Substitutions in an antibody Fv against ubiquitin-related modifier 1

The target is ubiquitin-related modifier 1: MAAPVSLQVEFGGGAELLFDGVKKHQVTLPSQPEPWDIRNLLKWIKQNLLKERPELFMQGESVRPGILVLINDADWELMGELDYKLQDQDNVLFISTLHGG

The starting Fv, with its heavy chain (HC) and light chain (LC) each numbered sequentially: VH: QVQLVQSGAEVKKPGASVKVSCKASGYTFTDYNINWVRQATGQGLEWMGWMLPEYNKPGYAQKFQGRVTMTRNTSISTAYMELSSLRSEDTAVYYCARMPKFGYSDDEKGLDVWGQGTTVTVSS VL: QSVLTQPPSVSAAPGQKVTISCSGSSSNIGGYGVYWYQQLPGTAPKLLIYSDSKRQSGIPDRFSGSKSGTSATLGITGLQTGDEADYYCGTEDTSGPVSIVFGGGTKLTVL

Backbone model:
């Protein structure tokens, strides 16, 4: 069982519009069998925060092309992307940059 | 009324750097991304990168990674592009152009307003 | 070598119609909206068409755009001498990091 995680999730660059215009979300992720990584965070976001048009935020298990993912101000490419294990008090920022189709 | 006004022409020697400015007016600066596109004489358009003014976050075309820096000053609605280690092949007209931020209720609009261009000449 | 392929030139007489093709791949034209730009001599490009087929405000309806698969087409009817310009297609590309790509440009001559 993975421990609960408290973090801030932020949406910007227009992505916030898919979340009723709310940019900053204080999130408490409950205990679960799977580890809390970005992959599972994205599933949780889709189920619990995303209001409409999931194709404009997600592609498969990941974000659509053109969404930047920053973990504590670092590009997630430096952090392991979908496999980054969340830590308590992390700040995860999703920024839409270019139109992805 | 919506306008992007760029800084004047530059003449540089190889190895130098150039910094081009792009001042926006007539709209809310942070509602649009600024893109930089260049065009050598008699050649096509070449995308260099984008800048998200709200977050001060650039994204660079791979060709220019390591030589280009894109910045902005939101208090004066101005974007900047700096290209270092100049070569004669960098001689071109440099444009800034805006693109709307991603919006799920808007159509994809492309680069709808362009600056007048800044000629940069790199000569030995 | 532009990522998108356009013919280098096209020509037709005033009043006639031309089409300009733009060929790409599933990582660009096949997945993302296509833009068309007009560049008159000595000027900055001007947006004509966006999202494959939508005209920018102020662009006359004799300019049209369409897309099929990984190819896009700009159509211009009722050609005027003032239409003589370079025309570029552009779109987003995801074969690597998300970027904007352009065609090599097509010079339209009105004879």
């Amino acid at each position: 069982m993975a421990a609960p995680v408290s973090l801030q999730v932020e949406f910007g660059g227009g992505a916030e519009l898919l979340f009723d215009g709310v940019k900053k979300h204080q999130v408490t992720l409950p205990s679960q069998p799977e580890p809390w990584d970005i992959r599972n965070l994205l599933k949780w976001i889709k189920q619990n925060l995303l209001k409409e048009r999931p194709e404009l935020f997600m592609q498969g298990e990941s974000v659509r092309p053109g969404i930047l993912v920053l973990i504590n101000d670092a590009d997630w490419e430096l952090m392991g992307e979908l496999d980054y294990k969340l830590q308590d008090q992390d700040n995860v920022l999703f920024i839409s940059t270019l139109h992805g189709g | 009324q919506v306008q992007l006004v760029q800084s004047g022409a530059e003449v540089k020697k190889p190895g130098a750097s150039v910094k081009v400015s792009c001042k926006a007016s007539g709209y809310t600066f942070t509602d649009y991304n600024i893109n930089w596109v260049r065009q050598a004489t008699g050649q096509g358009l070449e995308w260099m990168g984008w800048m998200l003014p709200e977050y001060n976050k650039p994204g660079y075309a791979q060709k220019f990674q390591g030589r280009v820096t894109m910045t902005r000053n939101t208090s004066i609605s101005t974007a900047y592009m700096e290209l270092s280690s100049l070569r004669s092949e960098d001689t071109a007209v440099y444009y800034c152009a805006r693109m709307p931020k991603f919006g799920y209720s808007d159509d994809e609009k492309g680069l709808d307003v362009w600056g007048q261009g800044t000629t940069v000449t790199v000569s030995s | 070598q532009s990522v998108l392929t356009q013919p280098p030139s096209v020509s037709a007489a005033p009043g006639q119609k031309v089409t300009i093709s733009c060929s790409g791949s599933s990582s660009n034209i096949g997945g993302y909206g296509v833009y068309w730009y007009q560049q008159l001599p000595g000027t900055a490009p001007k947006l004509l068409i966006y999202s494959d087929s939508k005209r920018q405000s102020g662009i006359p309806d004799r300019f049209s755009g369409s897309k099929s698969g990984t190819s896009a087409t700009l159509g211009i009817t009722g050609l005027q001498t003032g239409d003589e310009a370079d025309y570029y297609c552009g779109t987003e590309d995801t074969s690597g990091p998300v970027s904007i790509v352009f065609g090599g440009g097509t010079k339209l001559t009105v004879l």

All structures and binding changes here are computed, and none has been measured.

1. With HC S105->P + HC K109->D, this binder is predicted to grip the target better. Neither CDR-H3 position starts with a stable contact. HC P105 still has none, but HC D109 now rests against target H99. HC F102 also reaches target L98, and hydrogen bonds form from HC Y104 to target E16 and from LC E92 to target H99. Aspartate may suit the histidine better than lysine does, and proline may stiffen the loop, but their effects cannot be separated. This variant becomes the baseline.

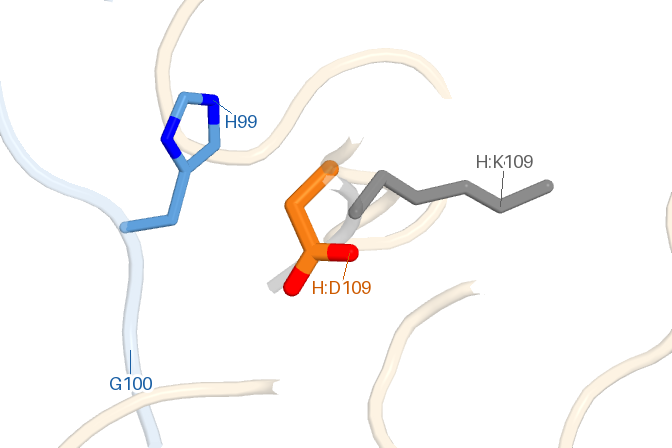
HC K109->D beside target H99 and G100, with the old side chain gray, the new one orange and target residues blue. Throughout, dashed lines are the polar contacts of just the one model drawn; only those that persist from model to model count as bonds in the text.

2. The HC P58->A change is modelled as neutral for binding. Neither side chain at this CDR-H2 position engages the target, which probably explains the tolerance. HC F102 loses its contact with target L98 at no evident cost. The baseline stays.

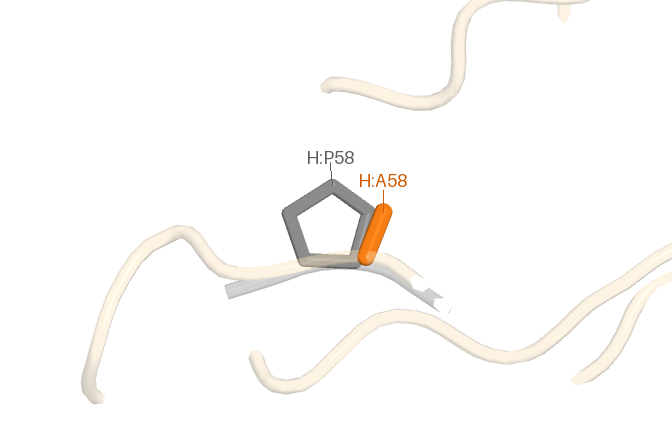
HC P58->A, with no target residue near enough to draw.

3. Note re HC Y55->I: it weakens predicted affinity for the target. The CDR-H2 tyrosine lies across target strand residues G12, L93 and I95, whereas isoleucine reaches only I95. A broad ring probably covers this surface better than a short, branched side chain. Target E16 also loses its hydrogen bond with HC Y104 and ends up near the like-charged HC E54.

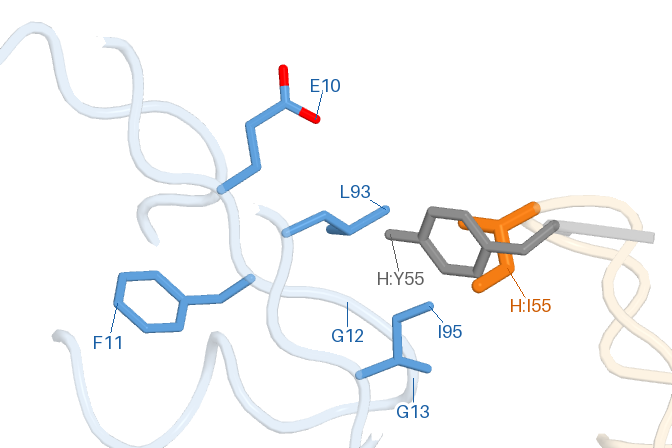
HC Y55->I with target G12, L93, I95 and their neighbours.

4. With HC D107->Q + HC D109->L, the binder is expected to hold the target less well. HC D107 forms a salt bridge with target R53 and HC D109 touches target H99, and neither replacement keeps a lasting contact. New hydrogen bonds from the CDR-H3 backbone to target H99 do not make up the difference. The acidic side chains appear useful, though either loss could be responsible.

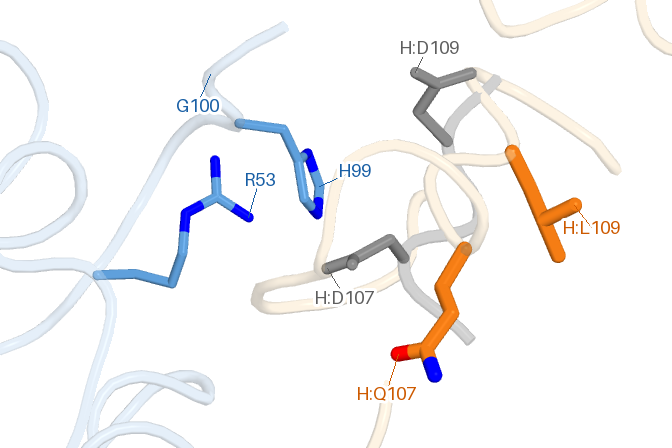
HC D107->Q + HC D109->L with target R53, H99 and G100.

5. The HC G110->D change hurts predicted binding. Neither residue has a steady partner on the target, yet the pose shifts. Backbone hydrogen bonds from HC P100 to target H99 and from HC F102 to target G13 disappear, while LC S51 gains a bond to the backbone of target G101. Glycine may allow a CDR-H3 shape that aspartate disturbs.

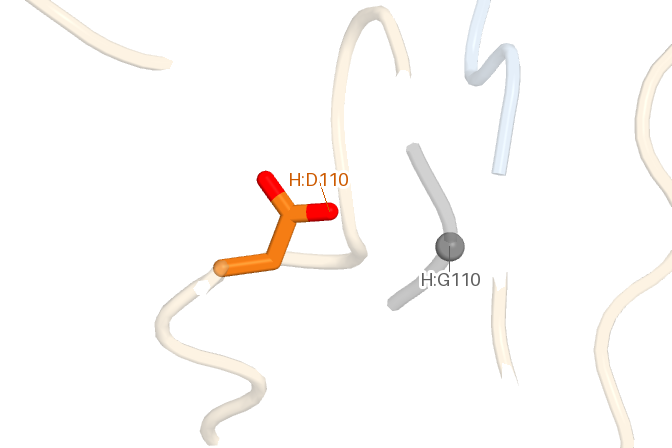
HC G110->D, with the old binder laid onto the new pose and no target residue near enough to draw.

6. With HC K57->I + HC E108->G, the computed grip on the target is about the same. HC K57 in CDR-H2 leans on target L70, while isoleucine only grazes target L68, L70 and I95. HC position 108 in CDR-H3 just brushes target H99 either way. Neither original side chain seems essential, and the baseline keeps both.

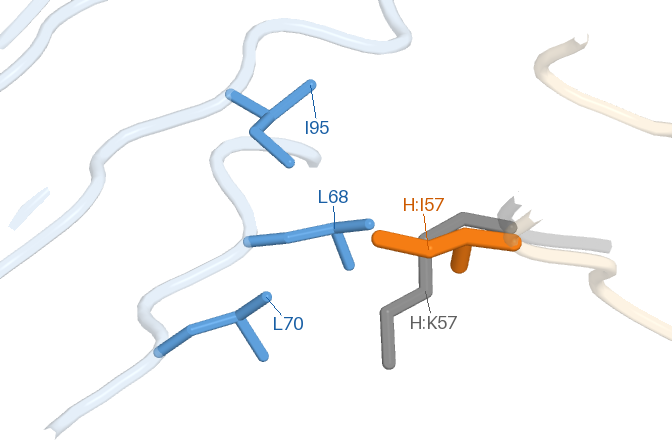
HC K57->I with target L68, L70 and I95.

7. The LC V98->P change is predicted to help binding. Valine in CDR-L3 contacts target L98, and proline keeps that contact while adding target G66. HC W50 also gains contact with target L98. The compact ring plausibly fits against the target's glycine and steadies the binder loop around the leucine. This substitution joins HC P105 and HC D109 in the baseline.

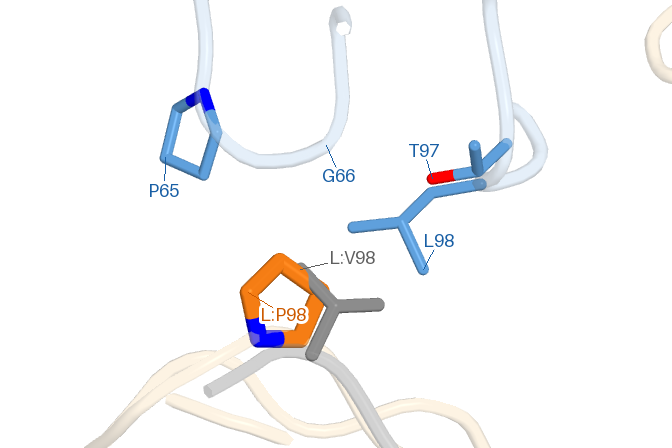
LC V98->P with target P65, G66, T97 and L98.

8. Note re HC D109->R: it greatly weakens modelled affinity. Arginine gives up the aspartate's contact with target H99, and HC Y104 loses its contact with target G14 and its hydrogen bond to target E16. New CDR-L1 contacts with the target's tail do not compensate. Lysine and leucine also fail to engage from here, suggesting that a short acidic side chain fits best.

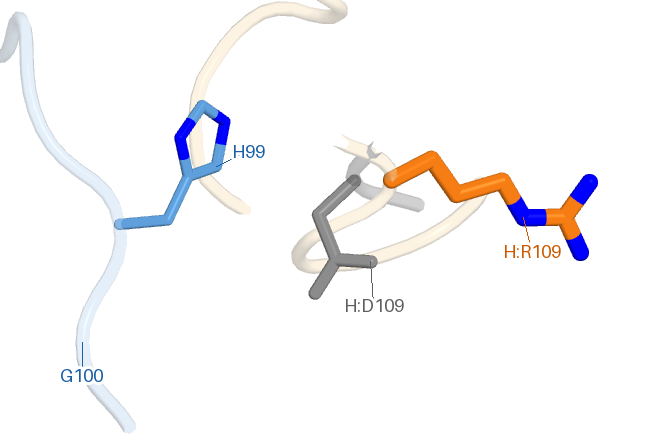
HC D109->R with target H99 and G100.

9. With HC K57->R, the binder is predicted to grip about as well as the baseline. Arginine stays against target L70 and trades the contact with target L68 for a hydrogen bond to the backbone of target D73. The gain and loss may cancel, and lysine is kept.

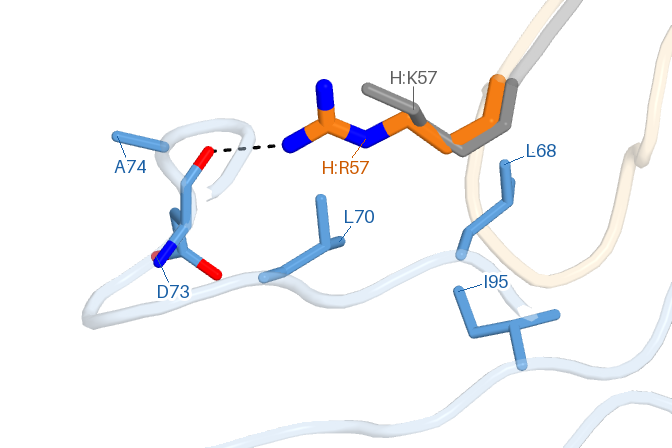
HC K57->R with target L68, L70, D73, A74 and I95.

10. The HC W50->H + HC F102->I change badly hurts computed binding. HC W50 in CDR-H2 covers target T97 and L98, while histidine merely skims T97. HC F102 in CDR-H3 nestles among target G14, A15, L18, L56, S96, L98 and H99. Isoleucine keeps only G14 and H99 of these, plus the backbone hydrogen bond to target G13. Both smaller residues probably leave hydrophobic surface uncovered, so neither can be singled out.

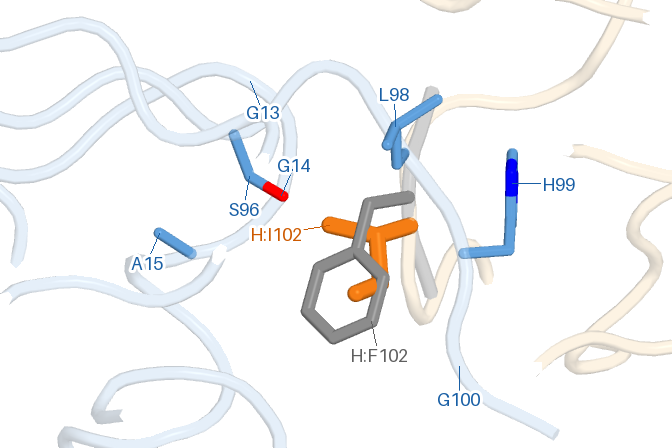
HC F102->I with target G13, G14, A15, S96, L98 and H99.

11. Note re HC Y55->Q + HC F102->Y: it sharply lowers expected affinity. Glutamine retains target I95 but loses target G12 and L93, as isoleucine does. HC Y102 keeps the backbone bond but loses target A15, L18, L98 and H99. Its hydroxyl may be awkward in this largely nonpolar pocket, although losing the HC Y55 ring could also account for much of the drop.

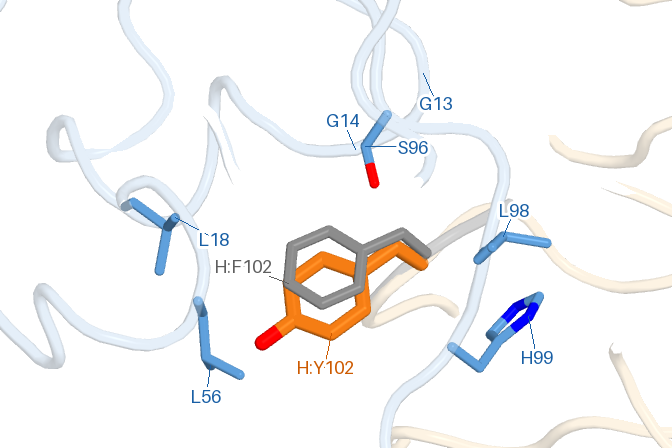
HC F102->Y with target G13, G14, L18, L56, S96, L98 and H99.

12. With HC G103->V, the modelled grip on the target is far worse. This CDR-H3 glycine sits lightly against target L17, whereas valine meets target H99. Next door, HC F102 loses its backbone hydrogen bond with target G13. A branched residue probably distorts the loop, and new contacts elsewhere, including HC Y104 with target L18, do not rescue it.

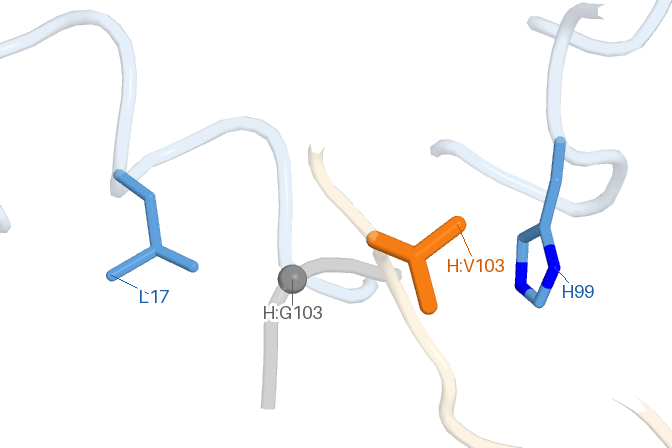
HC G103->V with target L17 and H99.

13. The HC K57->V change is neutral for predicted binding. Lysine's contacts with target L68 and L70 give way to glancing ones with target L68 and I95, and HC Y55 gains a hydrogen bond to target E10. A positive charge seems unnecessary here. The baseline is unchanged.

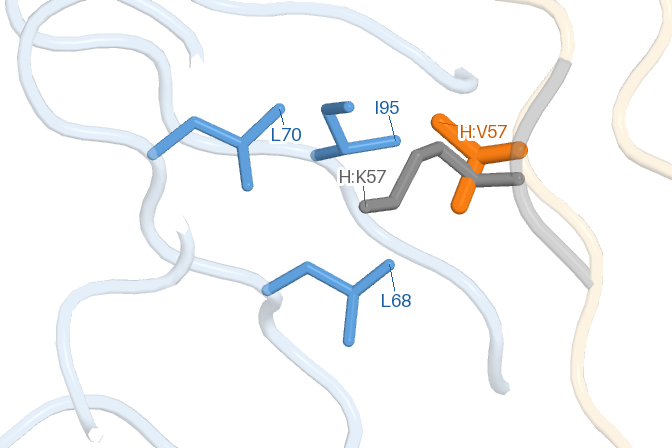
HC K57->V with target L68, L70 and I95.

14. Note re HC F102->L + HC D109->I: it severely weakens predicted affinity. The variant cannot be placed reliably on the target, so there are no new contacts to explain the result. It removes both the ring that fills the pocket and the aspartate beside target H99, and either loss may matter.

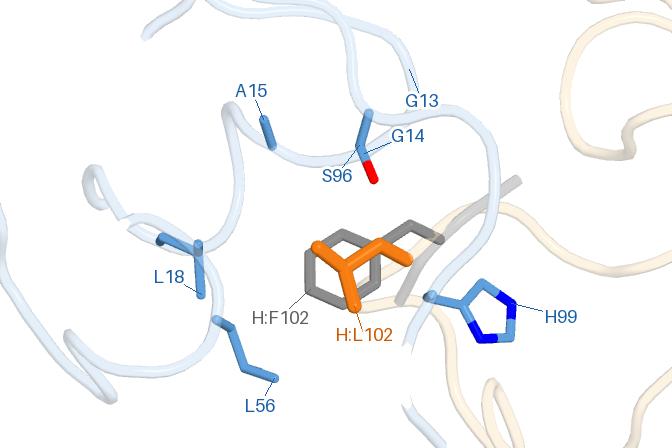
HC F102->L with target G13, G14, A15, L18, L56, S96 and H99.

15. With HC M99->R + HC F102->Y, the binder is expected to grip far less well. Arginine in CDR-H3 keeps methionine's contact with target H99 and adds a hydrogen bond to it. The tyrosine, however, retains only target G14, S96 and the backbone bond to G13, while HC Y104 loses target G14 and E16. Extra hydrogen bonds apparently cannot replace the lost packing, though arginine's own effect is unknown.

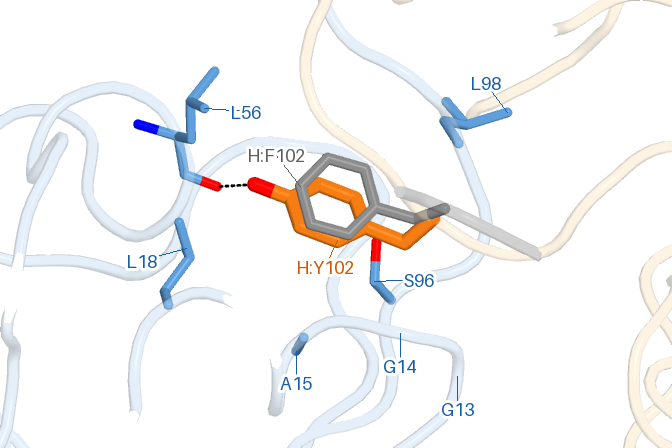
HC F102->Y with target G13, G14, A15, L18, L56, S96 and L98.

16. The HC F102->Y + LC Y32->L change is computed to hurt binding greatly. HC Y102 makes backbone bonds with target G13 and G14 but loses target A15, L18 and L56. In CDR-L1, LC Y32 lies against target L98, whereas leucine only brushes target G100. HC W50 loses target L98 too. Every variant with HC Y102 fares much worse, which points to a poor fit, but each carries a second substitution.

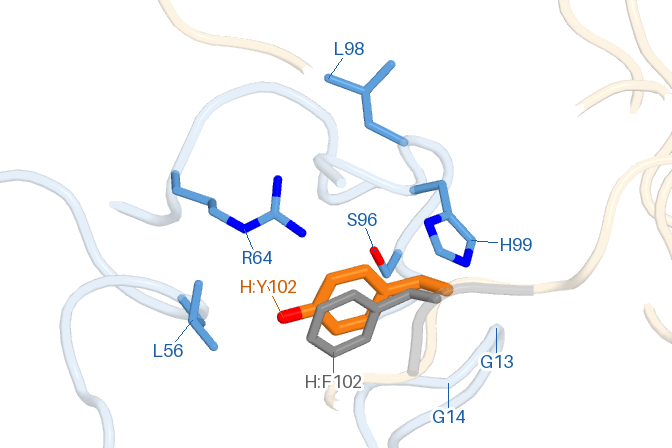
HC F102->Y with target G13, G14, L56, R64, S96, L98 and H99.

The best design carries HC S105->P + HC K109->D + LC V98->P and is predicted to bind far better than the starting Fv: VH: QVQLVQSGAEVKKPGASVKVSCKASGYTFTDYNINWVRQATGQGLEWMGWMLPEYNKPGYAQKFQGRVTMTRNTSISTAYMELSSLRSEDTAVYYCARMPKFGYPDDEDGLDVWGQGTTVTVSS VL: QSVLTQPPSVSAAPGQKVTISCSGSSSNIGGYGVYWYQQLPGTAPKLLIYSDSKRQSGIPDRFSGSKSGTSATLGITGLQTGDEADYYCGTEDTSGPPSIVFGGGTKLTVL

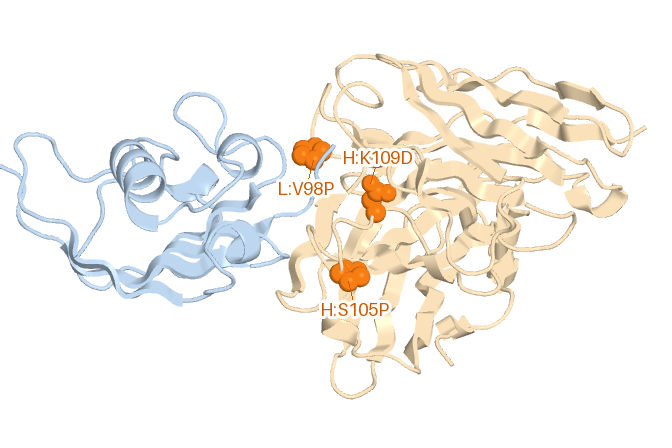
The final complex, with the target pale blue, the binder pale orange and the side chains that differ from the start as orange spheres.

Against this target, the predictions favor aromatic side chains at the heart of the interface: HC F102 in the pocket lined by target A15, L18 and L56, and HC Y55 across target G12, L93 and I95. They also favor enclosing the target's tail, with HC W50, LC Y32 and LC P98 around target L98, and HC M99 and the acidic HC D109 and LC E92 beside target H99. The preferred model adds salt bridges from HC D107 to target R53 and from HC E54 to target K23, plus a hydrogen bond from HC Y104 to target E16.

The predictions argue against replacing the glycines at HC 103 and 110, putting a positive charge at HC 109, or removing the ring at HC 55. Phenylalanine is the safest choice at HC 102, although its replacements appear only in paired substitutions. HC positions 57, 58 and 108 tolerate the substitutions tried, with no predicted gain.